The target is the protein annotated as RNA signal recognition particle 4.5S RNA.

Target sequence: MAYVDGFVVPVPKAKLDAYLAMSRSCGAVWREYGALEFRECVGDDVKPGKLTSFPQAVDLQDGEVVVFSWIVYESRAKRDEINDKVMKDPRLAEMMDPAKLPFDGKRMIYGGYEMRVDL

Starting nanobody: EVQLLESGGGEVQPGGSLRLSCAASGFTLSDYIMSWYRQAPGKQREWVSTIWPAGYTYYAESVKGRFTISRDNAKNTLYLQMSSLRAEDTAVYYCAKHKRDFFSLLSDDEIDAYWGQGTLVTVKP

All structures and binding outcomes here are computed predictions, not measurements.

What does L106R do to the starting design? The binder's L106, in the CDR3 loop, rests against target L101 and M108. The variant is predicted to bind worse. It has no reliable pose, but a charge probably suits these nonpolar neighbors poorly.

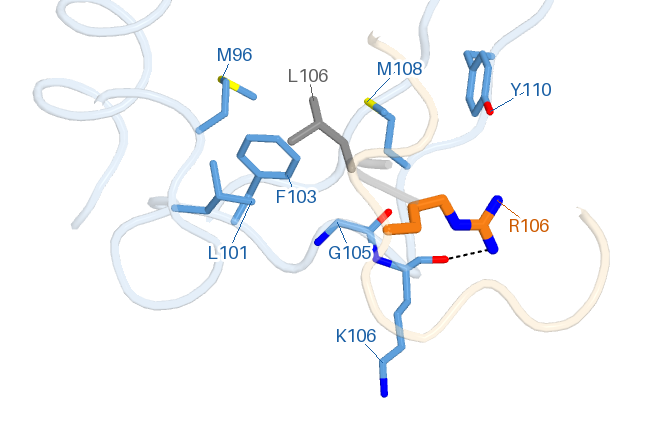
L106R near target L101 and M108, with the old side chain gray, the new one orange and target residues blue. Dashes in these pictures mark polar contacts in a single prediction; the text follows the consensus of the predictions, so the two can differ.

How does Y58R fare? In CDR2, Y58 hydrogen-bonds to the backbone of target A93 and E94 and lies against A93, M96, D97 and P98. Computed binding goes down sharply. The new contacts are uncertain; arginine may be too long and flexible to reproduce that fit.

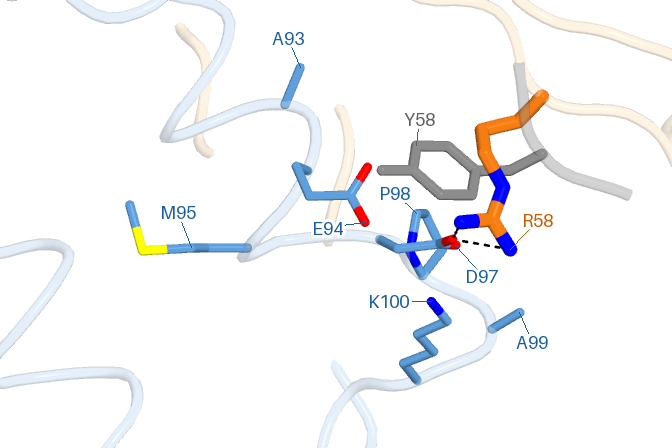
Y58R near target A93, E94, D97 and P98.

What about S107V? This CDR3 serine sits against target Y110. The swap is strongly disfavored by the calculation. No dependable structure emerges, though valine's extra bulk or lack of a hydroxyl could be responsible.

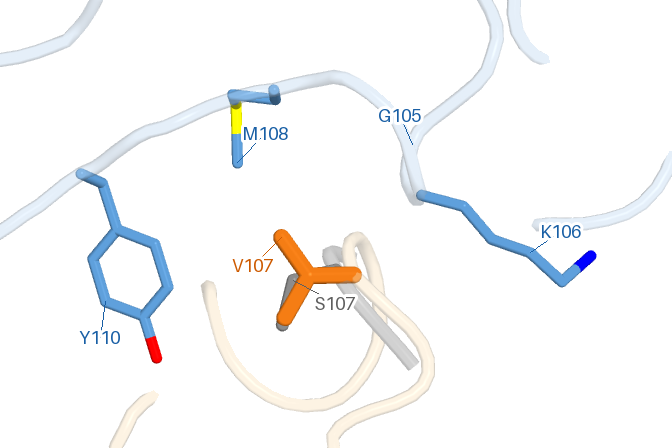
S107V near target G105, K106 and Y110.

What happens with F103T? The binder's F103, in CDR3, nestles among target F7, W30 and Y110. The modelled interaction gets much weaker. Threonine cannot be placed with confidence, but is presumably too small and polar to fill this aromatic pocket.

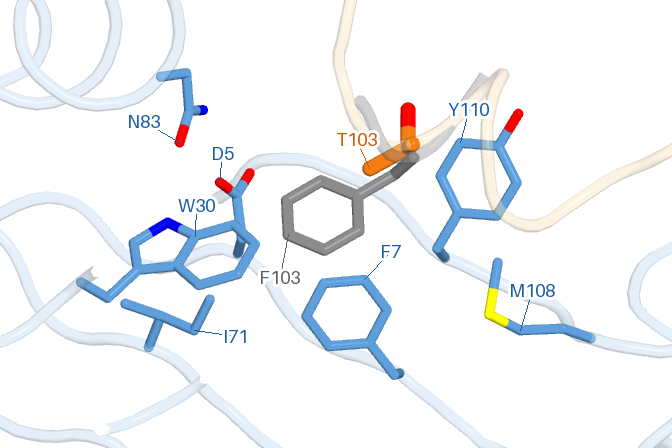
F103T among target F7, W30 and Y110.

Does I33M change anything? I33, in CDR1, touches target M87. The swap is expected to reduce affinity. The pose is unresolved, so crowding by the longer side chain is only a possibility.

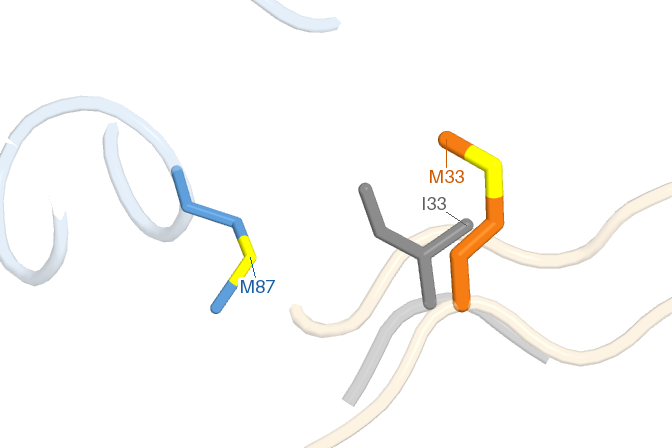
I33M beside target M87.

What is the effect of Y58F? It removes only the hydroxyl from the tyrosine that bonds to the backbone of target A93 and E94. The variant is predicted to bind far worse. Although its geometry is uncertain, this suggests that the ring alone is insufficient and hydrogen bonding matters.

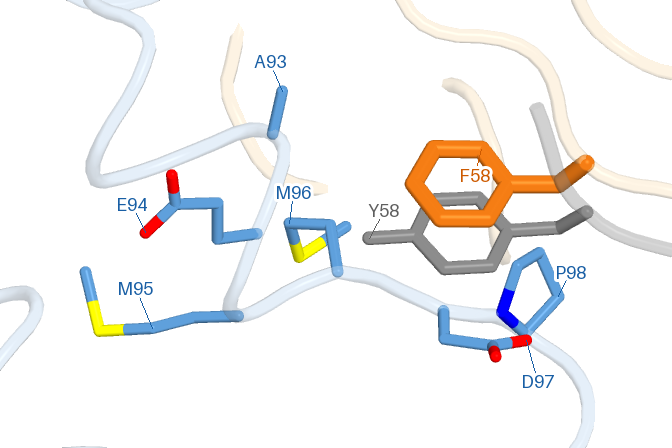
Y58F along target A93 to P98.

How does R100V compare? In CDR3, R100 forms a salt bridge with target D84 and leans on M87, close to the like charge of K88. Computed binding goes down. Valine only grazes D84 and M87, so the lost bridge and packing probably outweigh any relief from repulsion.

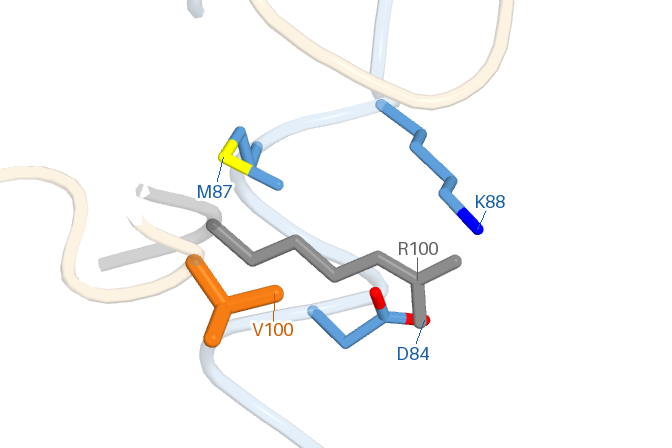
R100V near target D84, M87 and K88.

And Y58N? A short amide replaces the tyrosine lying along target A93 to P98. The calculation strongly disfavors it, and the starting sequence remains the working design. There is no trustworthy pose; in this setting, asparagine may struggle to reach the target backbone.

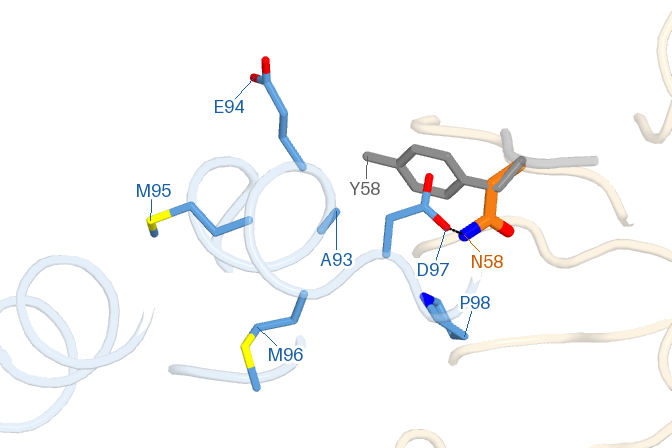
Y58N along target A93 to P98.

What comes of Y56K? The CDR2 tyrosine lies against target P90, A93 and E94. This variant is predicted to bind better and becomes the working design. Lysine gives up P90 but still touches A93 and E94, and its new salt bridge with E94 is the likely benefit. Binder Y58 trades packing on target A93 for a hydrogen bond to the D97 backbone, while binder F102 reaches target M87.

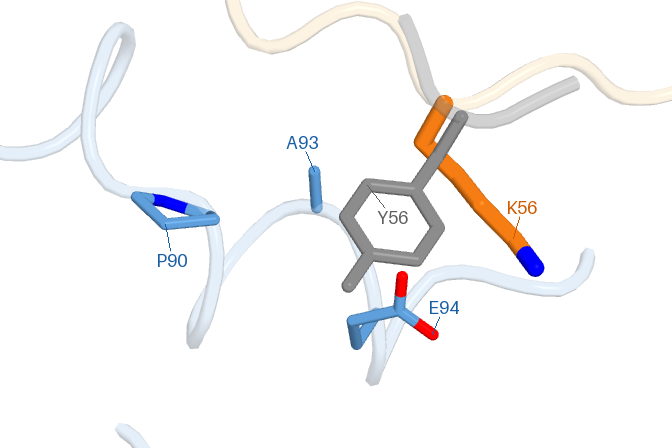
Y56K near target P90, A93 and E94.

With K56 in place, what does L106S do? The leucine now contacts the target's F103 and M108. The modelled interaction gets weaker. Serine touches target G105 instead, and binder D101 replaces binder S104 as a hydrogen-bond partner of target Y110. The loss of hydrophobic packing probably explains the decline.

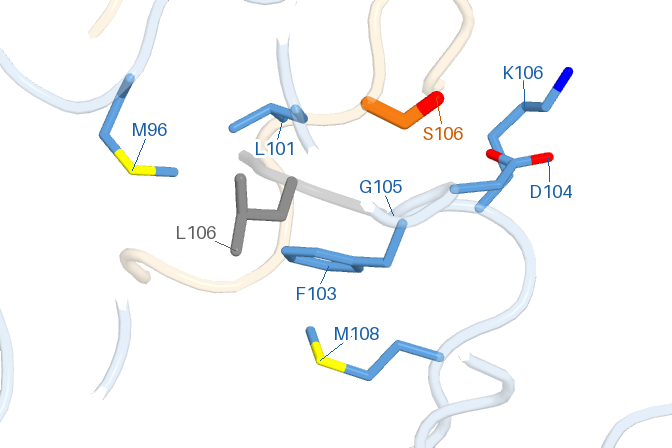
L106S near target F103, G105 and M108.

How does Y58N fare alongside K56? Here the tyrosine bonds to the backbone of target A93 and D97 and rests on M96, D97 and P98. Computed binding is about unchanged, and Y58 stays. Asparagine keeps the A93 bond and the packing against D97 and P98, while surrounding contacts shift, with binder W47 reaching target A99 and binder L105 reaching target P98. These adjustments may offset the missing ring. A swap's cost evidently can depend on its neighbors.

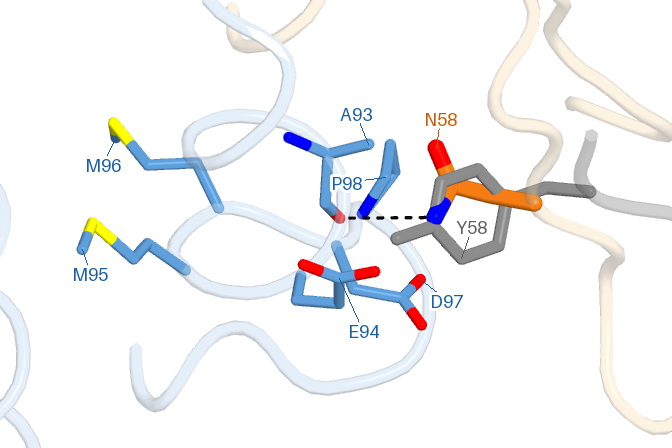
Y58N in the K56 design, along target A93 to P98.

What about D109P? This CDR3 aspartate only brushes target Y110. The swap is favored by the calculation and joins the working design. Proline makes no lasting target contact, but binder S107 gains a backbone-to-backbone hydrogen bond with target K106. Proline may act indirectly, stiffening the loop in a suitable shape.

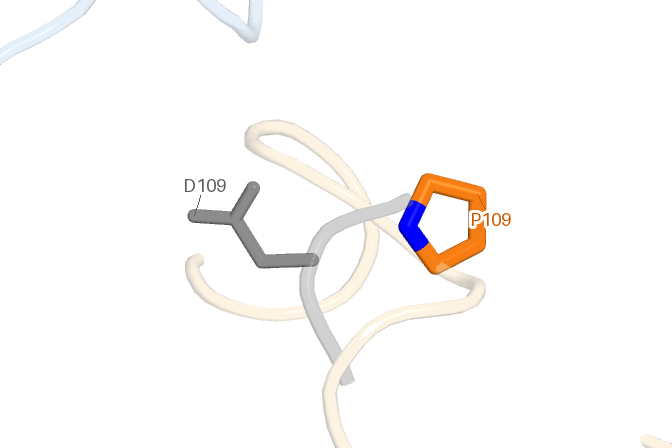
D109P, with the old binder laid onto the new pose and no target residue near enough to draw.

How does the complex respond to I33Y? The isoleucine's partner is still target M87. Computed binding drops steeply. Tyrosine also touches M87, but binder W47 loses target P98, and binder K56 and Y58 lose their packing and hydrogen bond, respectively, with target E94. The bulky ring plausibly pushes the binder out of position.

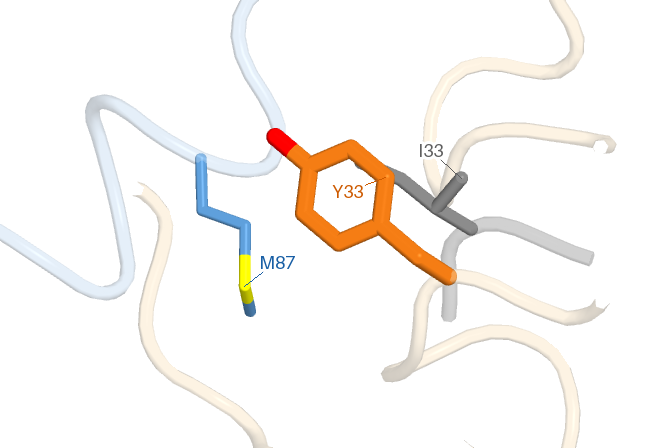
I33Y beside target M87.

What does L106Y bring? The leucine sits against target F103 and M108. The variant is predicted to bind worse. Tyrosine lies against target M96, P98 and L101, bonds to the M96 backbone, and pairs its own backbone with that of target K106. Meanwhile, binder S107 loses its K106 bond and binder F103 loses target I71. Accommodating the ring seems to cost more than its new contacts repay.

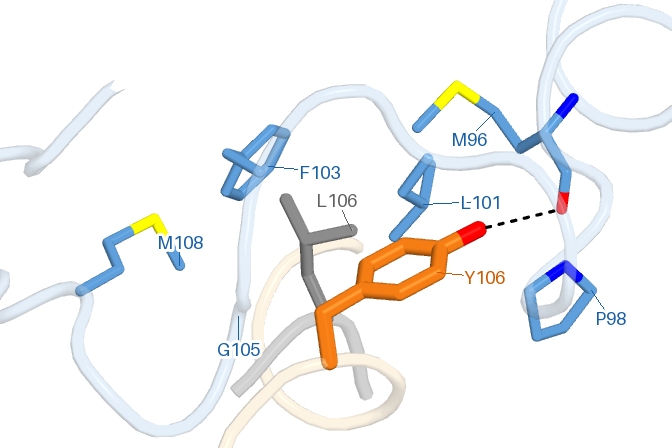
L106Y near target M96, P98, L101 and M108.

How does K56N compare? The lysine touches target A93 and forms a salt bridge with E94. The swap is expected to reduce affinity. Asparagine retains only A93, supporting the idea that charge pairing is what helps here.

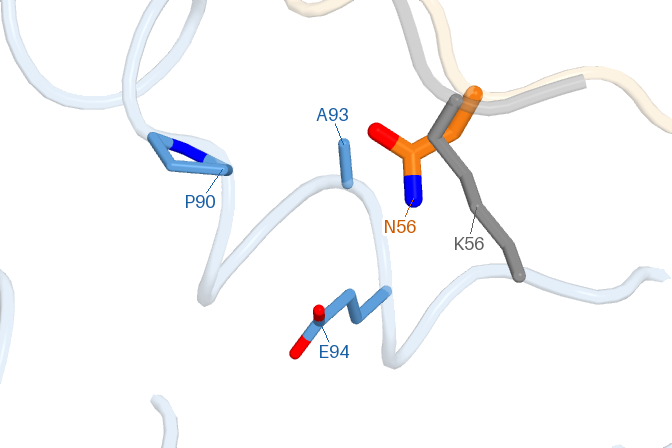
K56N near target P90, A93 and E94.

What happens with I33V? It trims a carbon from the isoleucine resting on target M87. The modelled interaction gets stronger, and the swap is kept. Valine scarcely reaches M87, and binder D31 loses packing against target K88, but binder L106 and D108 gain contact with target L101 and K106, respectively. A smaller residue may let CDR3 settle more closely, consistent with the results for methionine and tyrosine.

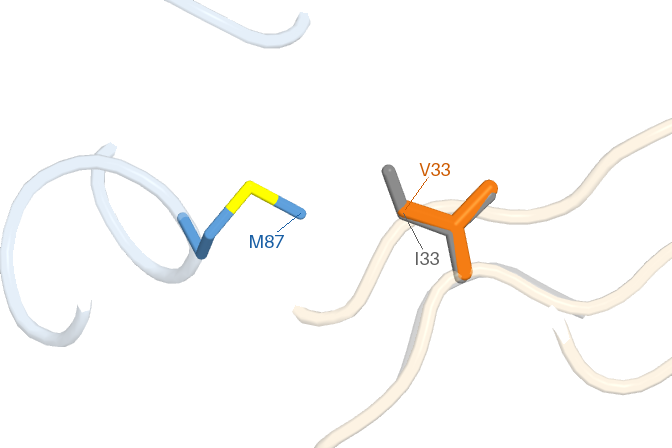
I33V beside target M87.

Which design ranks highest overall? It carries I33V+Y56K+D109P and is predicted to bind far better than the start.

Its sequence: EVQLLESGGGEVQPGGSLRLSCAASGFTLSDYVMSWYRQAPGKQREWVSTIWPAGKTYYAESVKGRFTISRDNAKNTLYLQMSSLRAEDTAVYYCAKHKRDFFSLLSDPEIDAYWGQGTLVTVKP

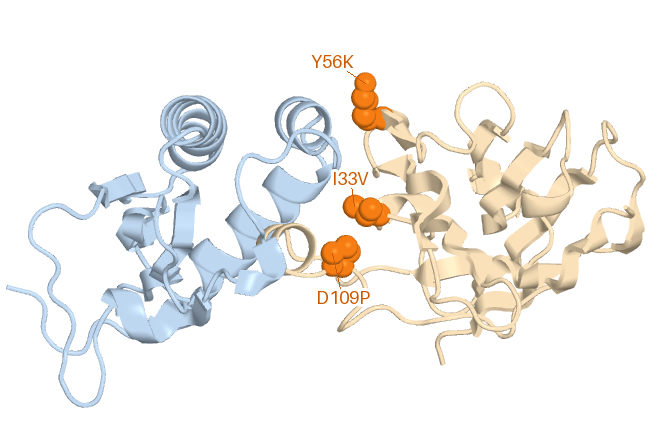
The final complex, with the target pale blue, the binder pale orange and side chains that differ from the start as orange spheres.

So what does this target want from a binder? The predictions favor a hydrophobic center supplied by CDR3. Binder F102 meets target W30, M87, L92 and M96, although no variant tests its role. Binder position 103 suits an aromatic ring, set among target F7, W30, I71 and Y110, and position 106 suits leucine, against target M96, L101, F103 and M108.

Around that center, they favor positive side chains at binder positions 56 and 100, facing target E94 and D84. Tyrosine is the most dependable choice at binder position 58, where it both packs and bonds to the target backbone. Small residues are preferred at binder positions 33 (valine) and 107 (serine), along with proline at 109, which may shape the loop.

The predictions argue against enlarging binder residues 33 or 107, removing the ring at 103 or the hydrogen bonding at 58, neutralizing 56 or 100, and putting a charged, small polar or bulky aromatic side chain at 106.